User: The target is an AMP-binding enzyme C-terminal domain-containing protein: MTLDADTGKRELPVGEIGEIIIKGPQVMKGYWKMPTETANALRVGPDGQPGWFYSGDIGYMDEDGYFHIVDRKKDMIIVSGYNVYPAEVEAVLFEHPKVREAAVVGVPDPRRGETVKAFIVLKEGETATEEEIIGFCRERMAAYRAPRIVEFRTDLPKSIIGKVLRRTLREEEAQRAQAAE

The starting minibinder is: GPLPRAEFVVDGPNGGVVRVTARSDDPDTVDVEMRNDDGETHRITVPRDKPLPPPKSDEQDLIFRLARLARAFFLSRVLGDPNVSVALAPHAR

Backbone model:
């Protein structure tokens, strides 16, 4: 794989986080039926050639050769111009001894553009306040990354393979906001 | 080095993982299996050289995204197909 001399793009080494990209006939043919998405998704890649599909999935390769998908590009939260990946916040939340499940999304905020909202499922028999969860995060990360809003739930929307569906949570938030008007 | 099968892991927000593997018994298709930490599995067979249709739900979107990646890893890294490549690009945003 050669570097793109015009952009400096190259394959990332083991452990470095990047966007997963794919080139091949199975990708290019599928998106020609949706020209706007195809135009936005097919770009120049490490070989200096167009036709790479930028998947929108953010990940890295570990030393054992496994790829890890950690976030979606579309799920990135922008707080006062700073990028916050939900997975970074979720990792801290999972360190909390009372937390069983957590999911983090961005929600609109008039001052900041977006702010960080955490949905928390507590371990059986546990109780916690919003302030306790927020304080825990503020001790372990920069304040702009920490949740400003916490909602406690009994469960989270999950796929058949157990991954929390953040888009479903965002859509629920949008519907709740509309209903309250 | 290359793995004997195309395999990758999707980190979950709950600290769990989903193991995604691909293999093929048929030159026209790739079989993809997704297995979580509880042992629950989901299997999908995708064409080797044709795109998947647009997803109709968040669930299908996730399944199709993982299947596309697994297929690409399998074709590129296991079968060595020179027309299929997978890479990680720097992410500025």
């Amino acid at each position: 794989m050669t570097l793109d001399a015009d952009t400096g793009k190259r394959e990332l080494p083991v452990g470095e986080i990047g966007e997963i990209i794919i080139k091949g006939p199975q990708v290019m043919k599928g998106y020609w039926k949706m020209p706007t998405e195809t135009a936005n998704a097919l770009r120049v890649g490490p070989d200096g050639q167009p036709g790479w599909f930028y998947s929108g999935d953010i990940g890295y390769m570990d030393e054992d050769g496994y790829f890890h998908i950690v976030d979606r590009k579309k799920d990135m939260i922008i707080v006062s111009g700073y990028n916050v990946y939900p997975a970074e916040v979720e990792a801290v939340l999972f360190e909390h001894p009372k937390v069983r499940e957590a999911a983090v999304v961005g929600v609109p905020d008039p001052r900041r553009g977006e702010t960080v909202k955490a949905f928390i499922v507590l371990k059986e028999g546990e109780t916690a306040t919003e302030e306790e969860i927020i304080g825990f995060c503020r001790e372990r990360m920069a304040a702009y990354r920490a949740p400003r809003i916490v909602e406690f739930r009994t469960d989270l929307p999950k796929s058949i393979i157990g991954k929390v569906l953040r888009r479903t949570l965002r859509e629920e938030e949008a519907q709740r906001a509309q209903a309250a008007e | 080095g290359p793995l004997p099968r195309a395999e990758f892991v999707v980190d979950g927000p709950n600290g769990g993982v989903v193991r995604v593997t691909a293999r093929s018994d048929d030159p026209d298709t790739v079989d993809v299996e997704m297995r979580n930490d509880d042992g629950e599995t989901h299997r999908i067979t995708v064409p080797r050289d044709k795109p998947l249709p647009p997803p109709k739900s968040d669930e299908q979107d996730l399944i199709f995204r993982l299947a596309r990646l697994a297929r690409a890893f399998f074709l590129s890294r296991v079968l060595g197909d020179p027309n299929v490549s997978v890479a990680l690009a720097p992410h500025a945003r």

Expert: All structures and binding effects here are computed predictions; none is measured.

User: Binder Asp58 salt-bridges target Arg167 and hydrogen-bonds to Thr168. True or false: aspartate 58 to glutamate weakens binding.

Expert: False, predicted binding strengthens, and this mutant becomes the parent. Glu58 loses the salt bridge but hydrogen-bonds to the backbone of target Arg166, Arg167 and Thr168, probably thanks to its longer reach.

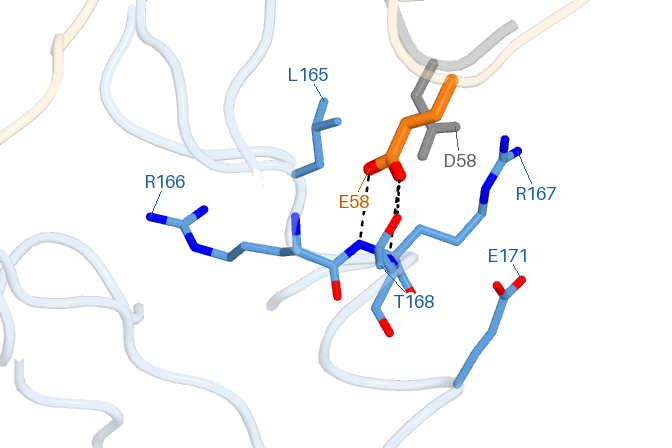
Aspartate 58 (gray) to glutamate (orange), with target Arg166, Arg167 and Thr168 (blue). The close-ups each come from a single predicted structure, whose polar contacts are dashed; only those that persist from model to model count as bonds in the text.

User: Binder Pro90 has no steady target contact. Would proline 90 to valine make a stronger or weaker candidate?

Expert: Weaker, it seems. Valine rests against target Leu12, but the loop may miss proline's rigidity.

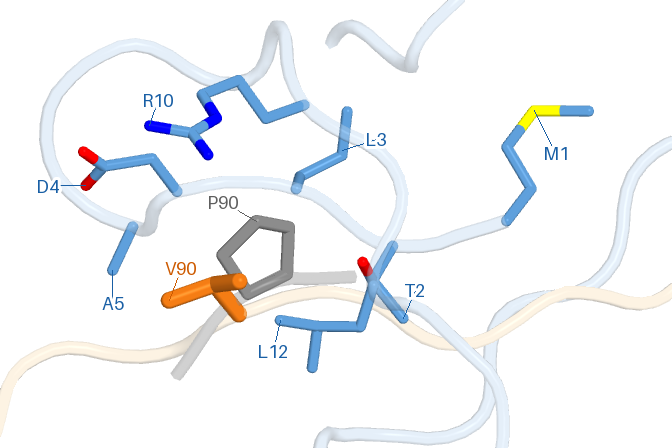
Proline 90 to valine, with target Arg10 and Leu12.

User: Binder Arg65 salt-bridges target Asp57, and binder Arg68 touches target Tyr31. Would arginine 65 to proline plus arginine 68 to phenylalanine hurt?

Expert: No, likely no real effect. Phenylalanine keeps the Tyr31 contact. New salt bridges from binder Asp61 to target Lys74 and Arg167 may offset the lost one.

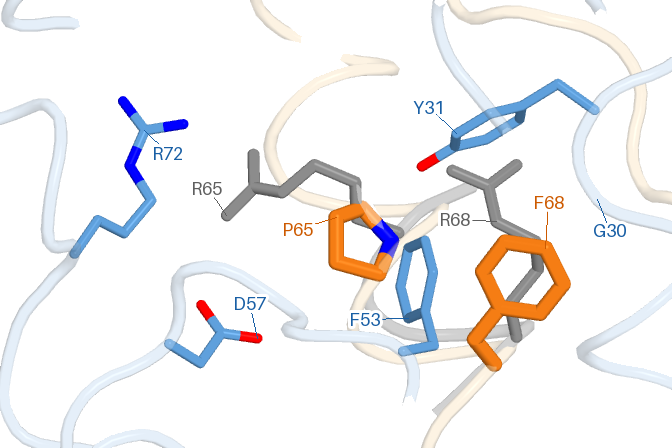
Arginine 65 to proline and arginine 68 to phenylalanine, with target Tyr31 and Asp57.

User: Binder Leu3 grazes target Asp64, while binder Leu62 sits against target Ile161 and Lys163. Does leucine 3 to alanine plus leucine 62 to isoleucine make a better or worse binder?

Expert: A worse one, by prediction. Ala3 has no steady contact and Ile62 only brushes the target. Isoleucine's branching may fit this helix position poorly, though neither change is tested alone.

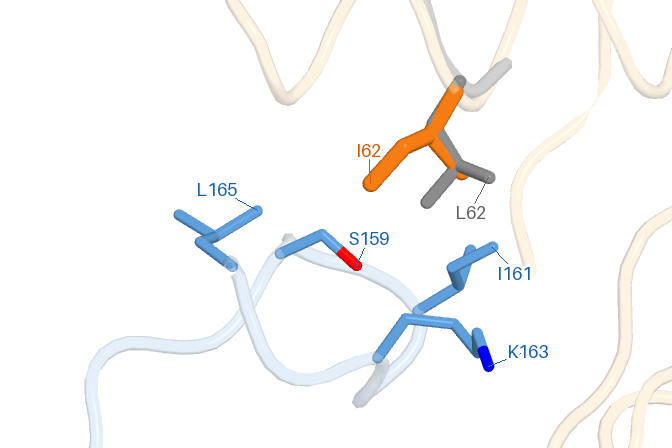
Leucine 62 to isoleucine, with target Ile161 and Lys163.

User: Binder Gly15 skims target Phe94, and binder Leu88 nestles among target Leu12, Ile20, Tyr60 and Phe67. My colleague expects poorer binding from glycine 15 to tryptophan plus leucine 88 to serine. Is that so?

Expert: Yes, predicted binding is far poorer, and the binder shifts position. Trp15 finds no steady partner, and Ser88 is probably too small and polar for that hydrophobic pocket, although either change could contribute.

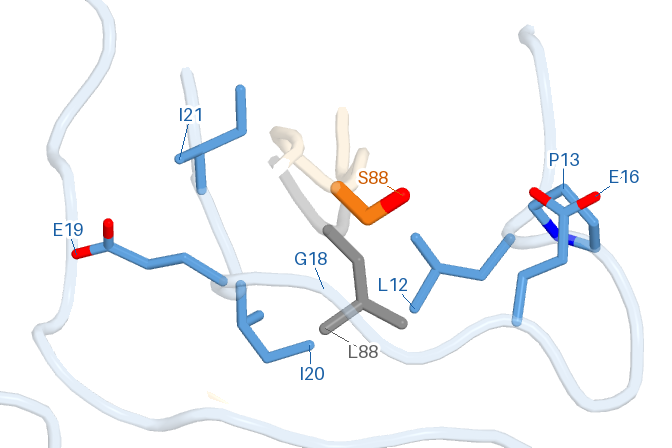
Leucine 88 to serine, with target Leu12 and Ile20.

User: Binder Gly12 lacks steady contact, and binder Glu40 grazes target Ile160. True or false: glycine 12 to glutamate plus glutamate 40 to leucine weakens binding.

Expert: False, modelled binding strengthens, and both join the parent. Glu12 salt-bridges target Lys163, while Leu40 brushes target Ile160 and Ile161. Charge pairing, a nonpolar neighbor for the isoleucines, or both may help.

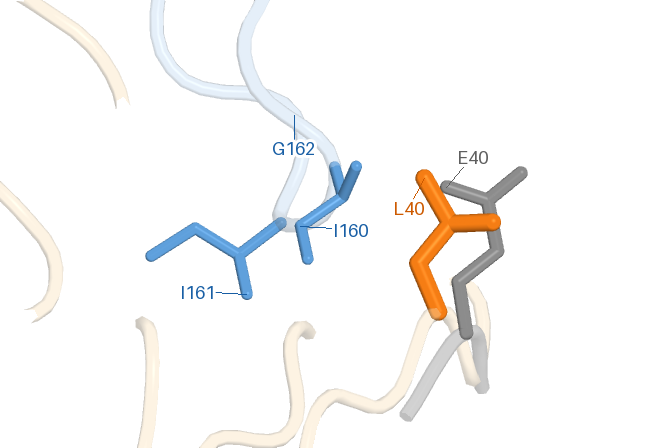
Glutamate 40 to leucine, with target Ile160 and Ile161.

User: Binder Leu66 lightly touches target Ile69 and Ile161. Is leucine 66 to proline a stronger or weaker candidate?

Expert: Weaker, the predictions suggest. Those contacts fade, and binder Leu62 also loses target Ile161, plausibly because proline distorts the helix.

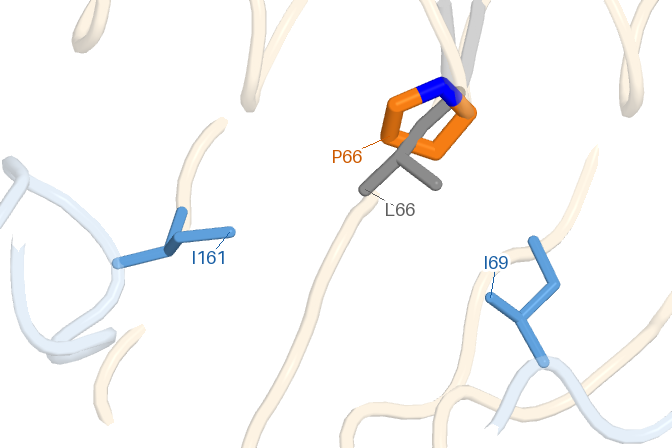
Leucine 66 to proline, with target Ile69 and Ile161.

User: Binder Leu52, in a loop, has no lasting target contact. Would leucine 52 to threonine hurt?

Expert: No real effect is expected. Threonine does not engage the target either, which probably explains it.

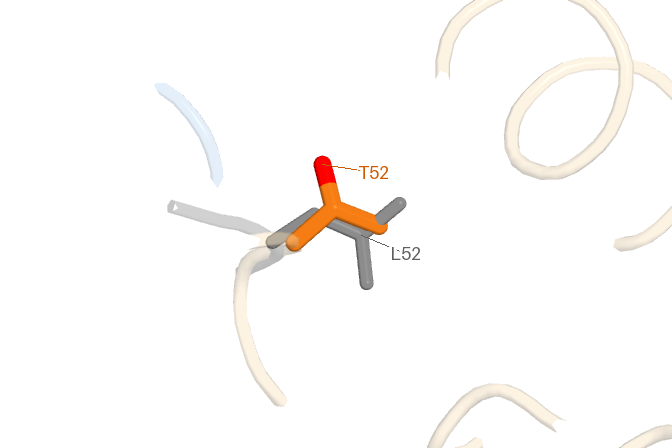
Leucine 52 to threonine, with no target residue close enough to draw.

User: Binder Asn83 skims target Lys23, Gly24 and Pro25. Is asparagine 83 to arginine better or worse?

Expert: Neither; predicted binding stays comparable. This loop arginine leans on target Pro25, but its charge apparently finds no partner.

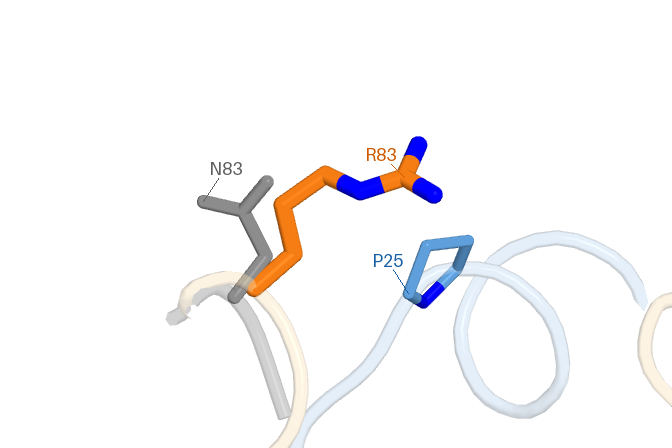
Asparagine 83 to arginine, with target Pro25.

User: Binder Pro54 has no steady contact, and binder Phe73 rests on target Phe67. Does proline 54 to serine plus phenylalanine 73 to leucine bind more poorly, as my colleague thinks?

Expert: No, it is predicted to bind more strongly and becomes the parent. Ser54 stays unengaged, Leu73 keeps target Phe67, and binder Arg68 gains target Ile22 and Phe53. The helix may settle better, through either change.

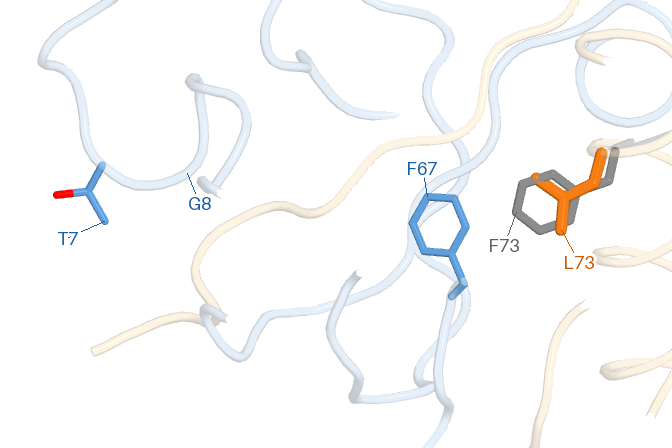
Phenylalanine 73 to leucine, with target Phe67.

User: Binder Phe8 lies against target Phe67 and Ile69, and binder Arg65 pairs with target Asp57. True or false: phenylalanine 8 to tryptophan plus arginine 65 to alanine weakens binding.

Expert: True, computed binding is far weaker. Trp8 loses target Ile69, and Ala65 cannot form the salt bridge. An earlier mutant tolerates losing Arg65, so tryptophan's bulk is a suspect, though unproven.

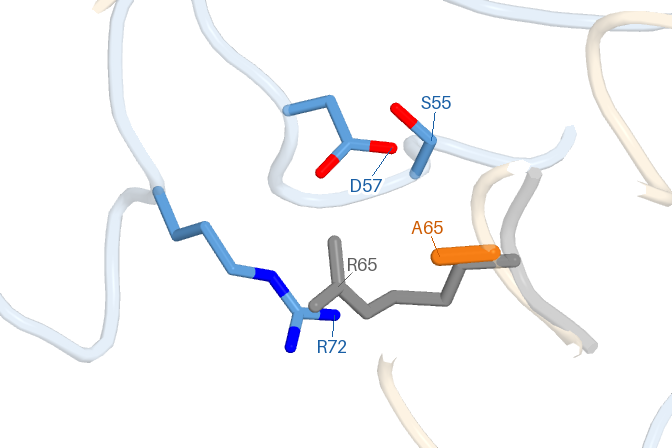
Arginine 65 to alanine, with target Asp57 and Arg72.

User: Binder Asp11 hydrogen-bonds to target Tyr60 and His68, and binder Leu88 fills its pocket. Is aspartate 11 to arginine plus leucine 88 to valine stronger or weaker?

Expert: Neither; it is predicted to be equivalent. Arg11 still bonds to target His68, Val88 still meets target Leu12, Tyr60 and Phe67, and both keep their backbone bonds, which apparently suffices.

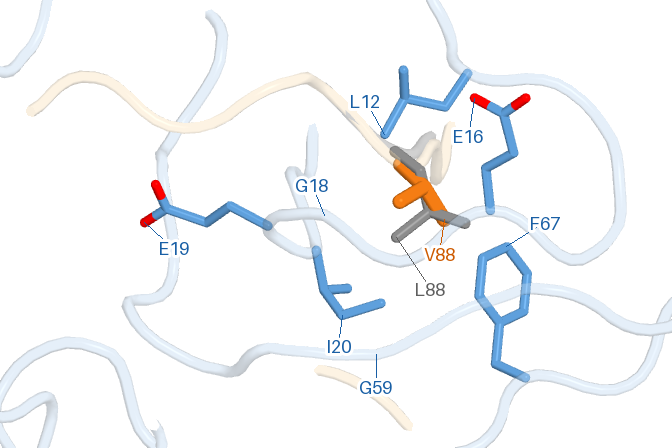
Leucine 88 to valine, with target Leu12, Ile20 and Phe67.

User: Binder Val86 touches target Phe67, and binder Ala89 touches target Ile21 and Tyr54. Would valine 86 to leucine plus alanine 89 to leucine hurt?

Expert: Yes, it is predicted to hurt. Leu86 switches to target Ile22, and Leu89 loses target Ile21. This strand may lack room for one or both larger side chains.

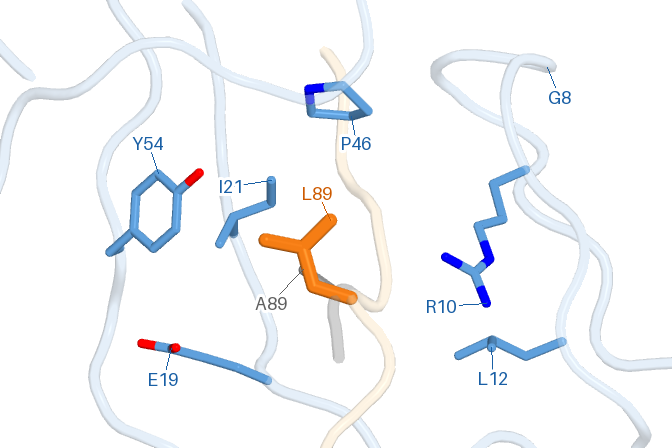
Alanine 89 to leucine, with target Ile21 and Tyr54.

User: Binder Val9 contacts target His68, and binder Ala87 contacts target Ile21 and Trp52. Does valine 9 to threonine plus alanine 87 to arginine give a better or worse binder?

Expert: Neither; modelled binding is comparable. Thr9 hydrogen-bonds to target His68, Arg87 salt-bridges target Glu11, and backbone pairing persists. The new polar bonds may only repay the cost of shedding water.

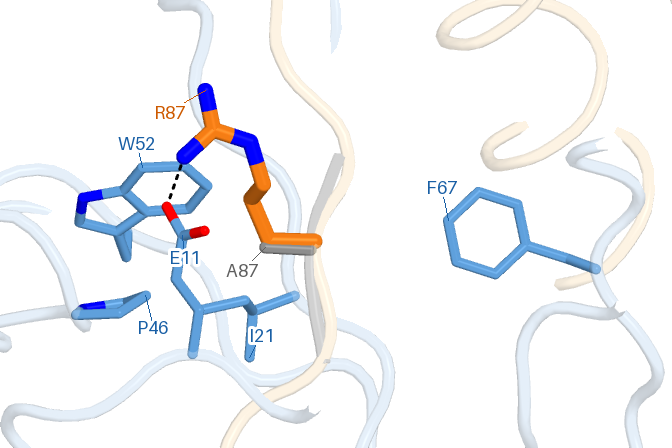
Alanine 87 to arginine, with target Glu11, Ile21 and Trp52.

User: Binder Leu52 remains unengaged, while binder Arg68 lies against target Ile22, Val27 and Phe53. My colleague thinks leucine 52 to valine plus arginine 68 to valine binds more poorly. Does it?

Expert: No, predicted binding is comparable. Both valines only graze the target, but binder Ile63 and Leu69 gain target Ile161 and Ile22 respectively, perhaps compensating.

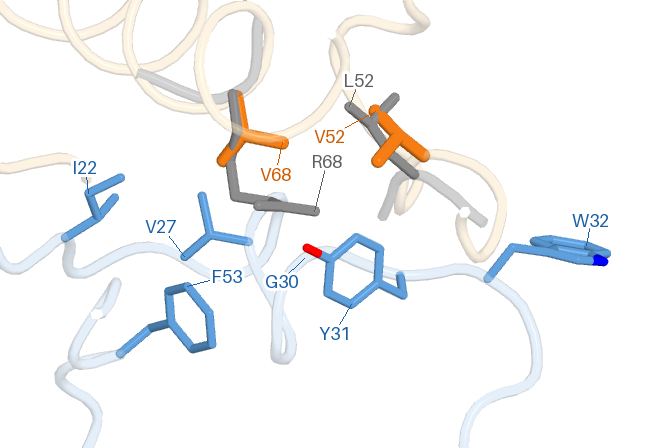
Leucine 52 to valine and arginine 68 to valine, with target Ile22, Val27 and Gly30.

User: Which design is best overall?

Expert: The parent carrying Glu12, Leu40, Ser54, Glu58 and Leu73 is predicted to bind far better than the start, with a confidently modelled interface: GPLPRAEFVVDEPNGGVVRVTARSDDPDTVDVEMRNDDGLTHRITVPRDKPLPSPKSEEQDLIFRLARLARALFLSRVLGDPNVSVALAPHAR

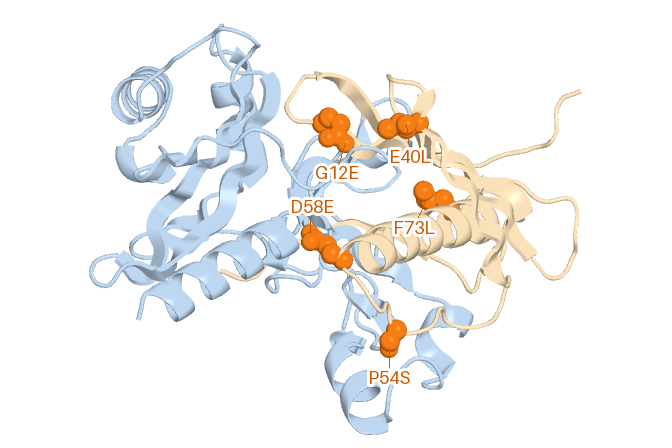
The final complex, with the target pale blue, the binder pale orange and changed side chains as orange spheres.

User: What does this target want from a binder?

Expert: The predictions favor two binder strands pairing with the target's backbone: positions 9 and 11 with target Phe67 and Ile69, and positions 85, 87 and 89 with target Lys23, Ile21 and Glu19. They favor well-fitted hydrophobic side chains: binder Phe8 and Leu73 on target Phe67, binder Leu40 and Leu62 by target Ile161, and leucine or valine at binder position 88.

Binder Glu58, reaching the backbone of target residues 166 to 168, is the only gain traced to a single change. Binder Glu12 opposite target Lys163 also looks useful.

The predictions disfavor proline at binder position 66 and valine at 90. Paired changes also cast doubt on tryptophan at 8, isoleucine at 62, serine at 88, and leucines at 86 and 89.